Client: The target is an NADPH-dependent FMN reductase-like domain-containing protein from Flavobacteriaceae.

Target sequence: MKVLIFNGTLNKSNDTSQEIANYLKEYLLQLGATSVIFNLSEYDIPFFEEDFSEVPDSVTKMLQVFKEYDRHIWLSPLYHGGMVGAMKNCLDWLILSSKDENPYLTHKIIAFICWGYGANASTGIDSLRNIVATLRAWALPYSVPIAREYLYEEDRFSIIYEEKFQRISELLLRSQITIA

Starting binder: SPKAKLKVKDLKAGDKVEIYKADEDGNNTGELVASVIILADQDKRTFAVPNENDDYYVAVKVS

Modelled complex:
């Protein structure tokens, strides 16, 4: 079983989102699943414009990766009640698949992790759920909003969040949709 | 930020650690607080859980 881990920030240094992505990849492997981390910062995704004369190679690669995987985990820091703007810009390019047999992210199951300061990351989760529905994907009911100030204990994830990362991974792998 | 700290030794990858509330005598009450699968072998690890009410806790290695 294969999982895409979408790290939706442009931060190129080792940071909170990258550490979460690496943890998820390791745990998924222990569960017998393979995964790929898509680090948005490694792809030069241009600002979305409908009048591009050619589709950029980075966008073509993104489309291929996003459509190859039926299960995703999306990671975003919280900014102004939602996902980081670069992540939304990346997702806007999915309109290029509008004429495909399966447009956008049709039939995919997507889980959400959003991290911020204080108790507000659940608003980022709500924003992501609204976007994913328009992309025709199925949102996993269980999500992980993170209060960043409680994420770590010393040099490790706190057991409270470590447990949630394990739980979201297990629930995602056990999830199925049936289209009659 | 009051926390209870629990030290567990001789952890192997795949071990399950469960943290429960305990009574004043250290007996496991059965109230599960946290559970995690260990990803790599470790000689020891200290777990911290919130403890705003000055409760007692016990860690159990299930393997």
């Amino acid at each position: 079983m294969k999982v895409l881990i979408f790290n939706g920030t442009l931060n190129k240094s080792n940071d909170t989102s990258q550490e979460i992505a690496n943890y998820l990849k390791e745990y998924l492997l222990q569960l017998g699943a393979t995964s790929v981390i898509f680090n948005l910062s490694e792809y030069d995704i241009p600002f979305f414009e409908e009048d591009f004369s050619e589709v950029p190679d980075s966008v073509t690669k993104m489309l291929q990766v996003f459509k190859e995987y039926d299960r995703h985990i999306w990671l975003s820091p919280l900014y102004h009640g939602g996902m980081v703007g670069a992540m939304k810009n990346c997702l806007d390019w999915l309109i290029l698949s509008s004429k495909d047999e399966n447009p956008y992210l049709t039939h995919k199951i997507i889980a959400f992790i959003c991290w911020g300061y204080g108790a507000n990351a659940s608003t980022g989760i709500d924003s992501l759920r609204n976007i994913v529905a328009t992309l025709r994907a199925w949102a996993l009911p269980y999500s992980v909003p993170i209060a960043r100030e409680y994420l770590y204990e010393e040099d490790r994830f706190s057991i409270i969040y470590e447990e949630k990362f394990q739980r979201i991974s297990e629930l995602l792998l056990r999830s199925q949709i049936t289209i009659a | 930020s009051p926390k209870a700290k629990l030290k567990v030794k001789d952890l192997k990858a795949g071990d399950k650690v469960e943290i429960y509330k305990a009574d004043e005598d250290g007996n496991n009450t059965g109230e599960l607080v946290a559970s995690v699968i260990i990803l790599a072998d470790q000689d020891k690890r200290t777990f911290a859980v919130p403890n705003e009410n000055d409760d007692y806790y016990v860690a159990v290695k299930v393997s």

Consultant: All structures and binding effects here come from computer prediction rather than laboratory measurement.

Client: The binder's F47, on strand 4, rests against the target's I159. What does F47E do to affinity?

Consultant: Lowers it sharply, the predictions say. No reliable bound arrangement emerges, probably because a charged carboxylate makes a poor cover for hydrophobic I159. We keep the starting binder as the working design.

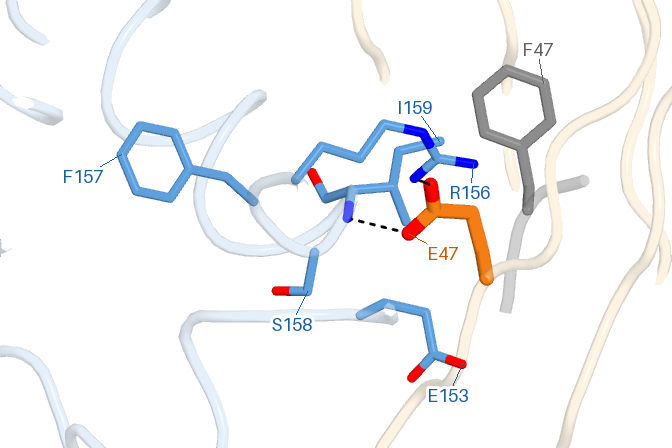
F47E near the target's R156, F157 and I159, with the old side chain gray, the new one orange and target residues blue. Here and below, any dashes link polar atoms that lie close in one sampled model; a bond that most other predictions lack is treated as absent in the text.

Client: Loop residue L39 lies against the target's Y23, E26 and Y27. Does L39K weaken or strengthen binding?

Consultant: It is predicted to weaken it greatly, leaving the binder's placement uncertain. Lysine could pair with E26, but the tyrosines seem to need leucine's branched, nonpolar surface.

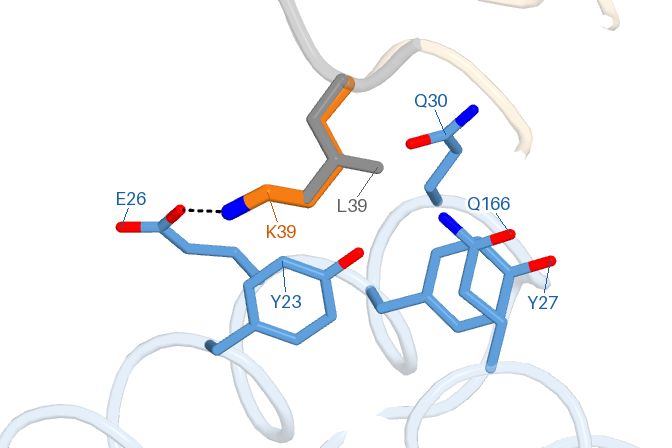
L39K with the target's Y23, E26 and Y27.

Client: I19, on strand 2, touches the target's I159. Evaluate I19L: better binder, worse or equivalent?

Consultant: A worse binder, as modelled. Leucine still meets I159, so the contacts don't explain it. Isoleucine's beta-branching may suit the strand better.

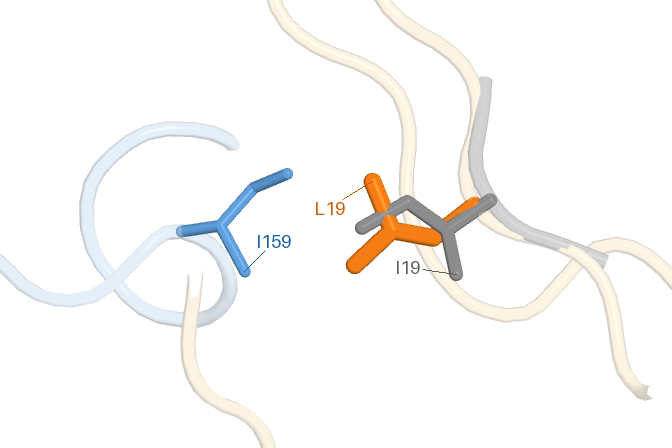
I19L beside the target's I159.

Client: Loop residue Q42 leans on the target's R156. Is binding worse or better with Q42D?

Consultant: Better, by prediction. D42 forms a salt bridge with R156, although the binder's R45 stops resting against that arginine. Complementary charge likely outweighs the lost contact. Q42D enters the working design.

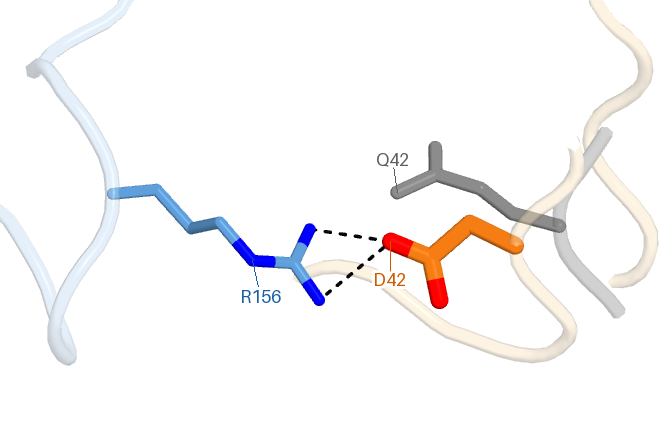
Q42D beside the target's R156.

Client: R45, on strand 4, forms a salt bridge with the target's E162 and a hydrogen bond to its F157 backbone, but sits near positive R156. What would you expect R45E to do?

Consultant: Probably weaken binding a great deal, and no dependable complex is predicted. Glutamate removes the like-charge pairing with R156, but would face negative E162 and cannot donate that hydrogen bond.

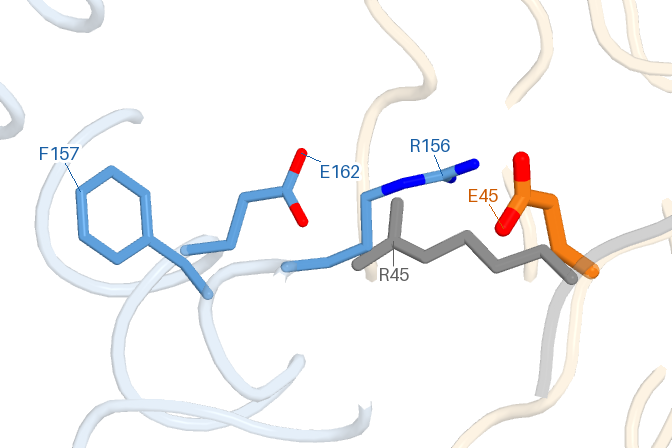
R45E laid onto the earlier pose, near the target's R156, F157 and E162.

Client: V36, on strand 3, contacts the target's I159, E162 and E163. With V36A, is binding tightened or loosened?

Consultant: Tightened, by the look of the prediction. Alanine keeps I159 and E162. Elsewhere in the binder, V17 reaches I159, S35 gains a hydrogen bond to E163, and R45 rests against R156 again. A smaller side chain may let the strand settle closer to the target's helix. The working design now carries Q42D+V36A.

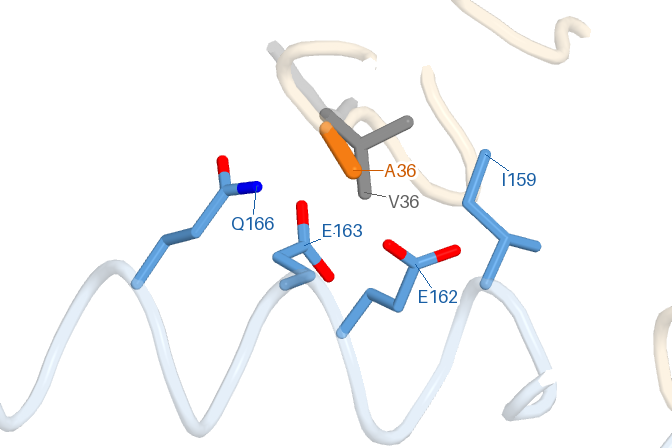
V36A with the target's I159, E162 and E163.

Client: R45 now engages the target's R156, F157 and E162. What does R45I do to affinity?

Consultant: Lowers it steeply in the modelling, with no trustworthy docking. Isoleucine can supply neither the salt bridge nor the hydrogen bond, and a hydrophobic surface apparently cannot compensate.

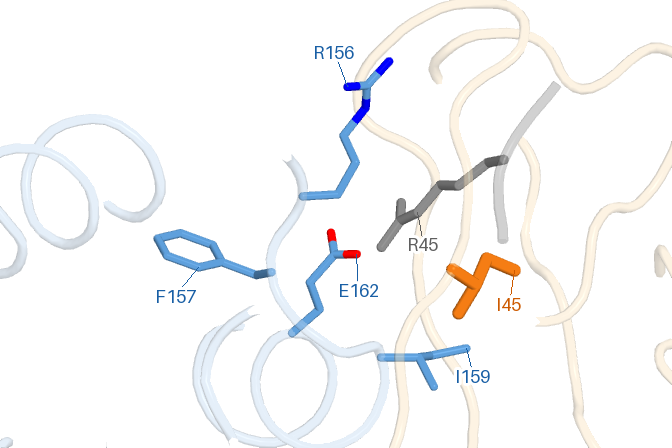
R45I overlaid on the earlier pose, near the target's R156, F157 and E162.

Client: A36 sits against the target's I159 and E162. Does A36K weaken or strengthen binding?

Consultant: The prediction is much weaker binding, without a convincing complex. Despite the nearby glutamates, there is probably too little room for a long, charged side chain.

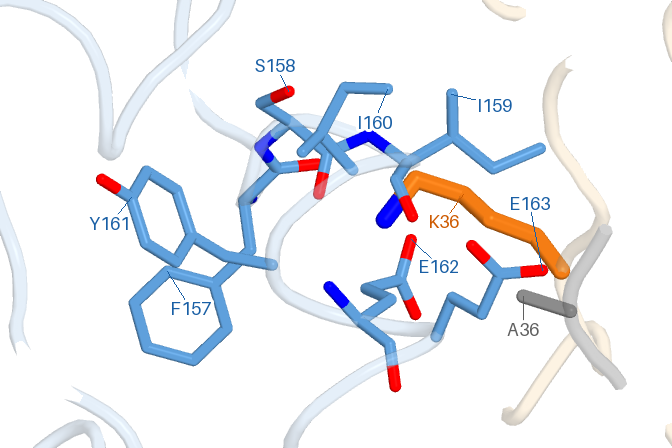
A36K placed on the earlier pose, among the target's I159, E162 and E163.

Client: V33, on strand 3, only grazes the target's E163. Is V33H a better, worse or equivalent binder?

Consultant: A far worse one, computationally. Histidine touches I160, and the binder's K5 and T46 pick up the target's E154. However, its S1 loses the target's Y150, and R45 loses its close contact with R156. The ring may disturb the wider fit, though these mixed changes don't clearly explain so large a drop.

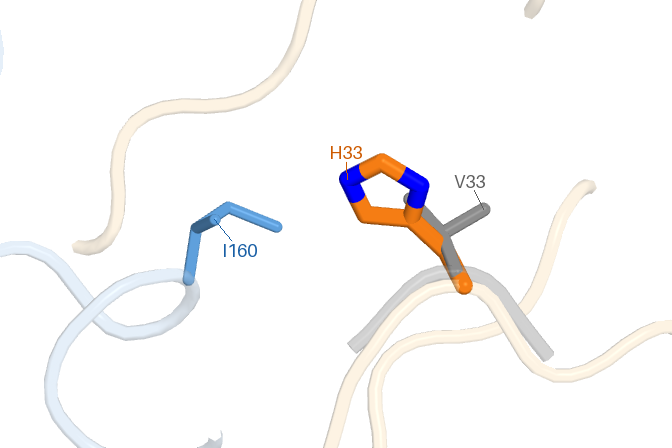
V33H beside the target's I160.

Client: Back at A36, against the target's I159 and E162, is binding worse or better with A36I?

Consultant: Predicted to be worse. Isoleucine also reaches E163 and Q166, but the binder's V17 loses I159 and S1 loses Y150. The added bulk may prop the surfaces apart, so more local contact need not mean a better fit.

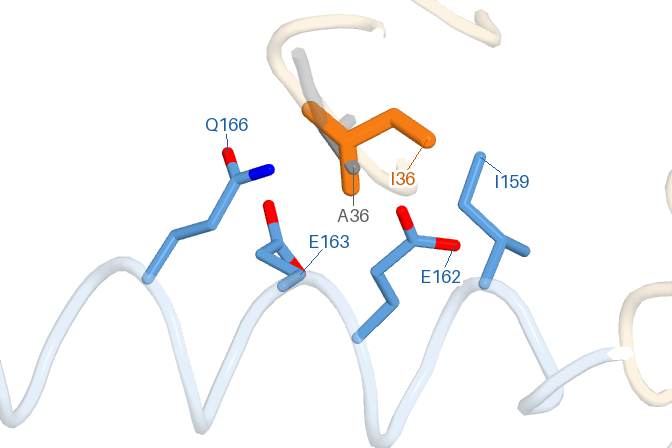
A36I with the target's I159, E162, E163 and Q166.

Client: S1, at the binder's tip, touches and hydrogen-bonds to the target's Y150. What would you expect from S1T, if anything?

Consultant: Probably nothing, as predicted binding is about the same. Threonine retains a hydroxyl and both interactions, and its methyl seems to add little. S1 stays.

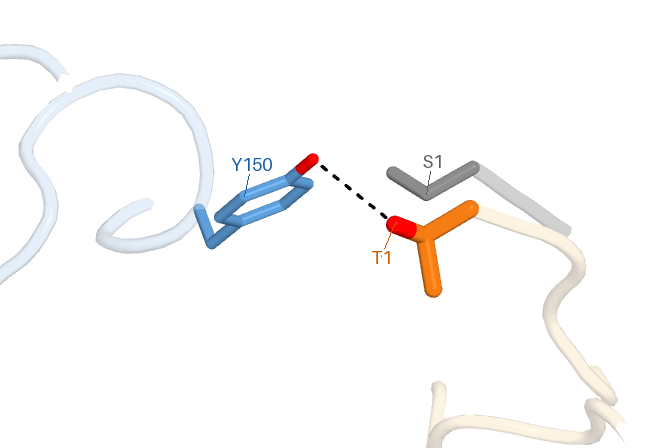
S1T beside the target's Y150.

Client: Take L39 again, against the target's Y23, E26 and Y27. Does L39R tighten or loosen binding?

Consultant: Loosens it considerably, judging by the prediction. Arginine keeps Y23 and forms a salt bridge with E26, but loses Y27. The binder's P50 gains Y150, while S1 loses its hydrogen bond there. A charge pair seemingly cannot replace nonpolar contact with both tyrosines.

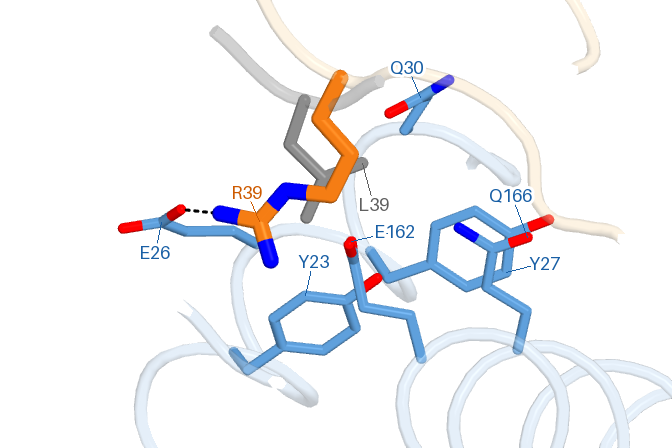
L39R with the target's Y23, E26 and Y27.

Client: What does A36H do to affinity, where alanine meets the target's I159 and E162?

Consultant: Lowers predicted affinity drastically, and the bound position becomes unreliable. A rigid ring is presumably hard to accommodate in this tight spot.

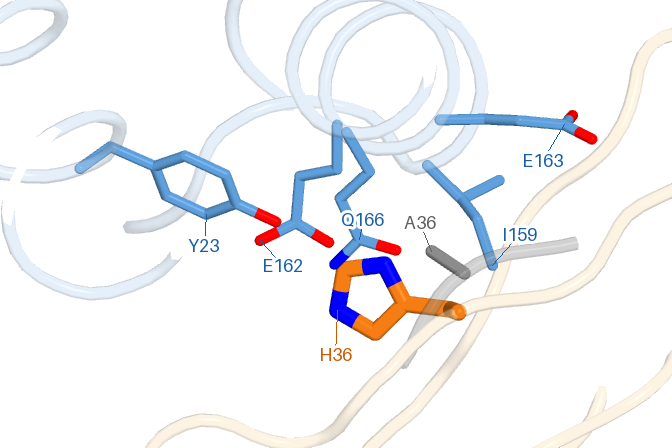
A36H near the target's I159, E162 and Q166.

Client: A34, on strand 3, also touches the target's I159. Does A34N weaken or strengthen binding?

Consultant: It should weaken it severely, according to the modelling, which finds no clear way to dock. A larger, polar amide likely fits poorly against I159.

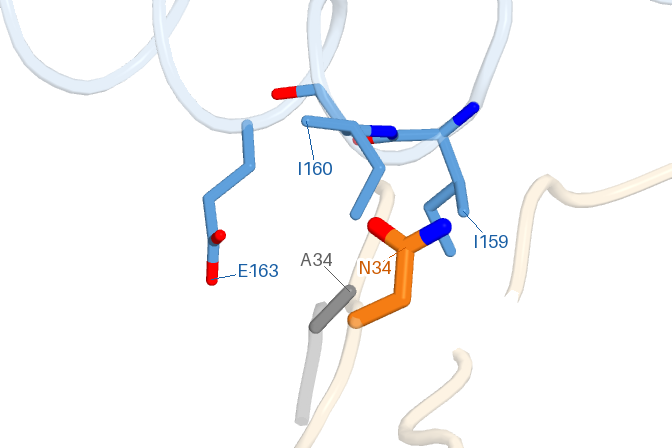
A34N superimposed on the earlier pose, near the target's I159, I160 and E163.

Client: Evaluate L39T, replacing the leucine that spans the target's Y23, E26 and Y27.

Consultant: A much worse binder, by prediction. Threonine reaches only Y23, while the binder's A36 loses E162 and R45 no longer rests on R156. It seems too short and polar to cover this patch.

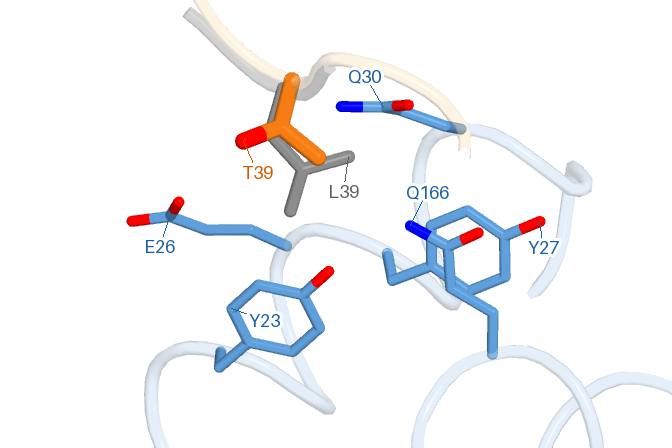
L39T with the target's Y23, E26 and Y27.

Client: With A36 touching the target's I159 and E162, is binding worse or better after A36L?

Consultant: Worse, as computed. Leucine adds Q166 but, like isoleucine, costs V17 its contact with I159 and S1 its hold on Y150. That points to size rather than branching as the problem.

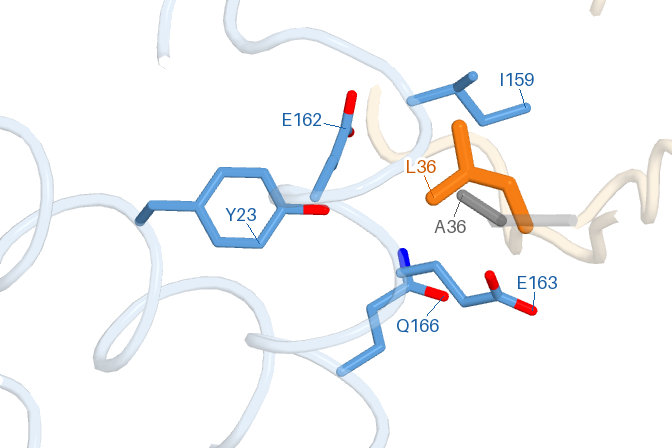
A36L with the target's I159, E162 and Q166.

Client: What would you expect A34D to do, where alanine lies against the target's I159?

Consultant: Probably weaken binding greatly, with no credible complex predicted. Neutral asparagine also fares badly, so size or polarity likely matters, and repulsion from the target's E163 may add to it.

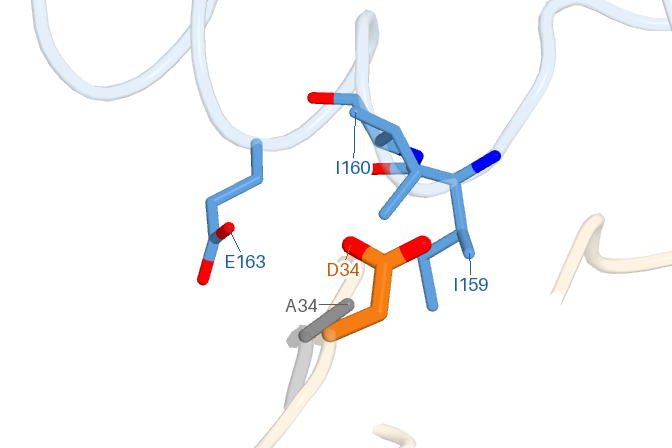
A34D laid onto the earlier pose, near the target's I159, I160 and E163.

Client: And R45S, replacing the arginine that meets the target's R156, F157 and E162: tightened or loosened?

Consultant: Much loosened, going by the prediction. Serine makes no lasting target contact and the binder shifts. Its A34 loses I159, S35 loses a hydrogen bond to E163, and A36 loses E162. Together with the other replacements here, this suggests arginine's reach and charge anchor the binder.

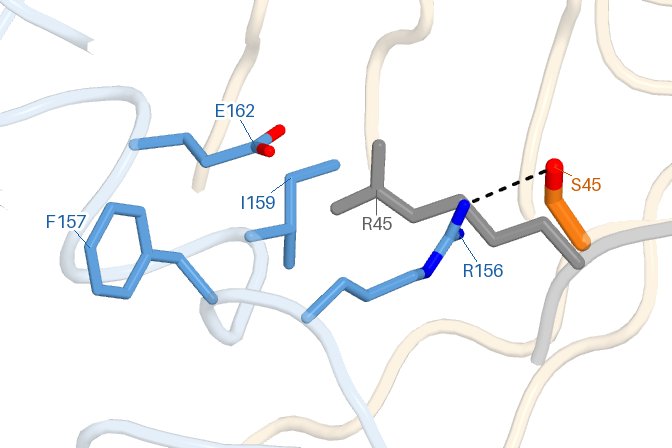
R45S near the target's R156, F157 and E162.

Client: Which design comes out best overall?

Consultant: Q42D+V36A, with a confidently modelled interface and far better predicted binding than the start.

Final sequence: SPKAKLKVKDLKAGDKVEIYKADEDGNNTGELVASAIILADDDKRTFAVPNENDDYYVAVKVS

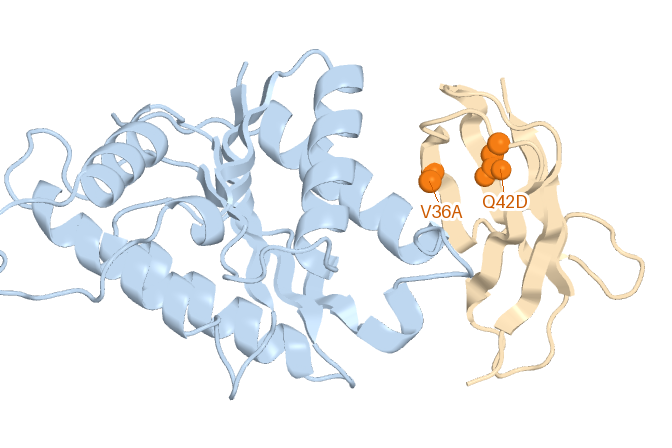
The final complex, with the target pale blue, the binder pale orange and side chains differing from the start as orange spheres.

Client: What does this target want from a binder?

Consultant: The predictions favor a close, nonpolar fit around the target's I159, supplied by the binder's V17, I19, A34, A36 and F47. Keep 34 and 36 small, 47 aromatic, and isoleucine rather than leucine at 19. The target's Y23 and Y27 favor hydrophobic leucine at binder position 39.

Around that core, they favor aspartate at 42 for the target's R156, and arginine at 45 for its E162 and F157 backbone. Serine or threonine at 1 serves Y150. The binder's S35 and I37 also hydrogen-bond to E163 and Q166, and K3 and K5 pair with E153, though no replacement probes these.

Avoid bulk at 36, histidine at 33, polar or charged side chains at 34, 39 and 47, and giving up R45.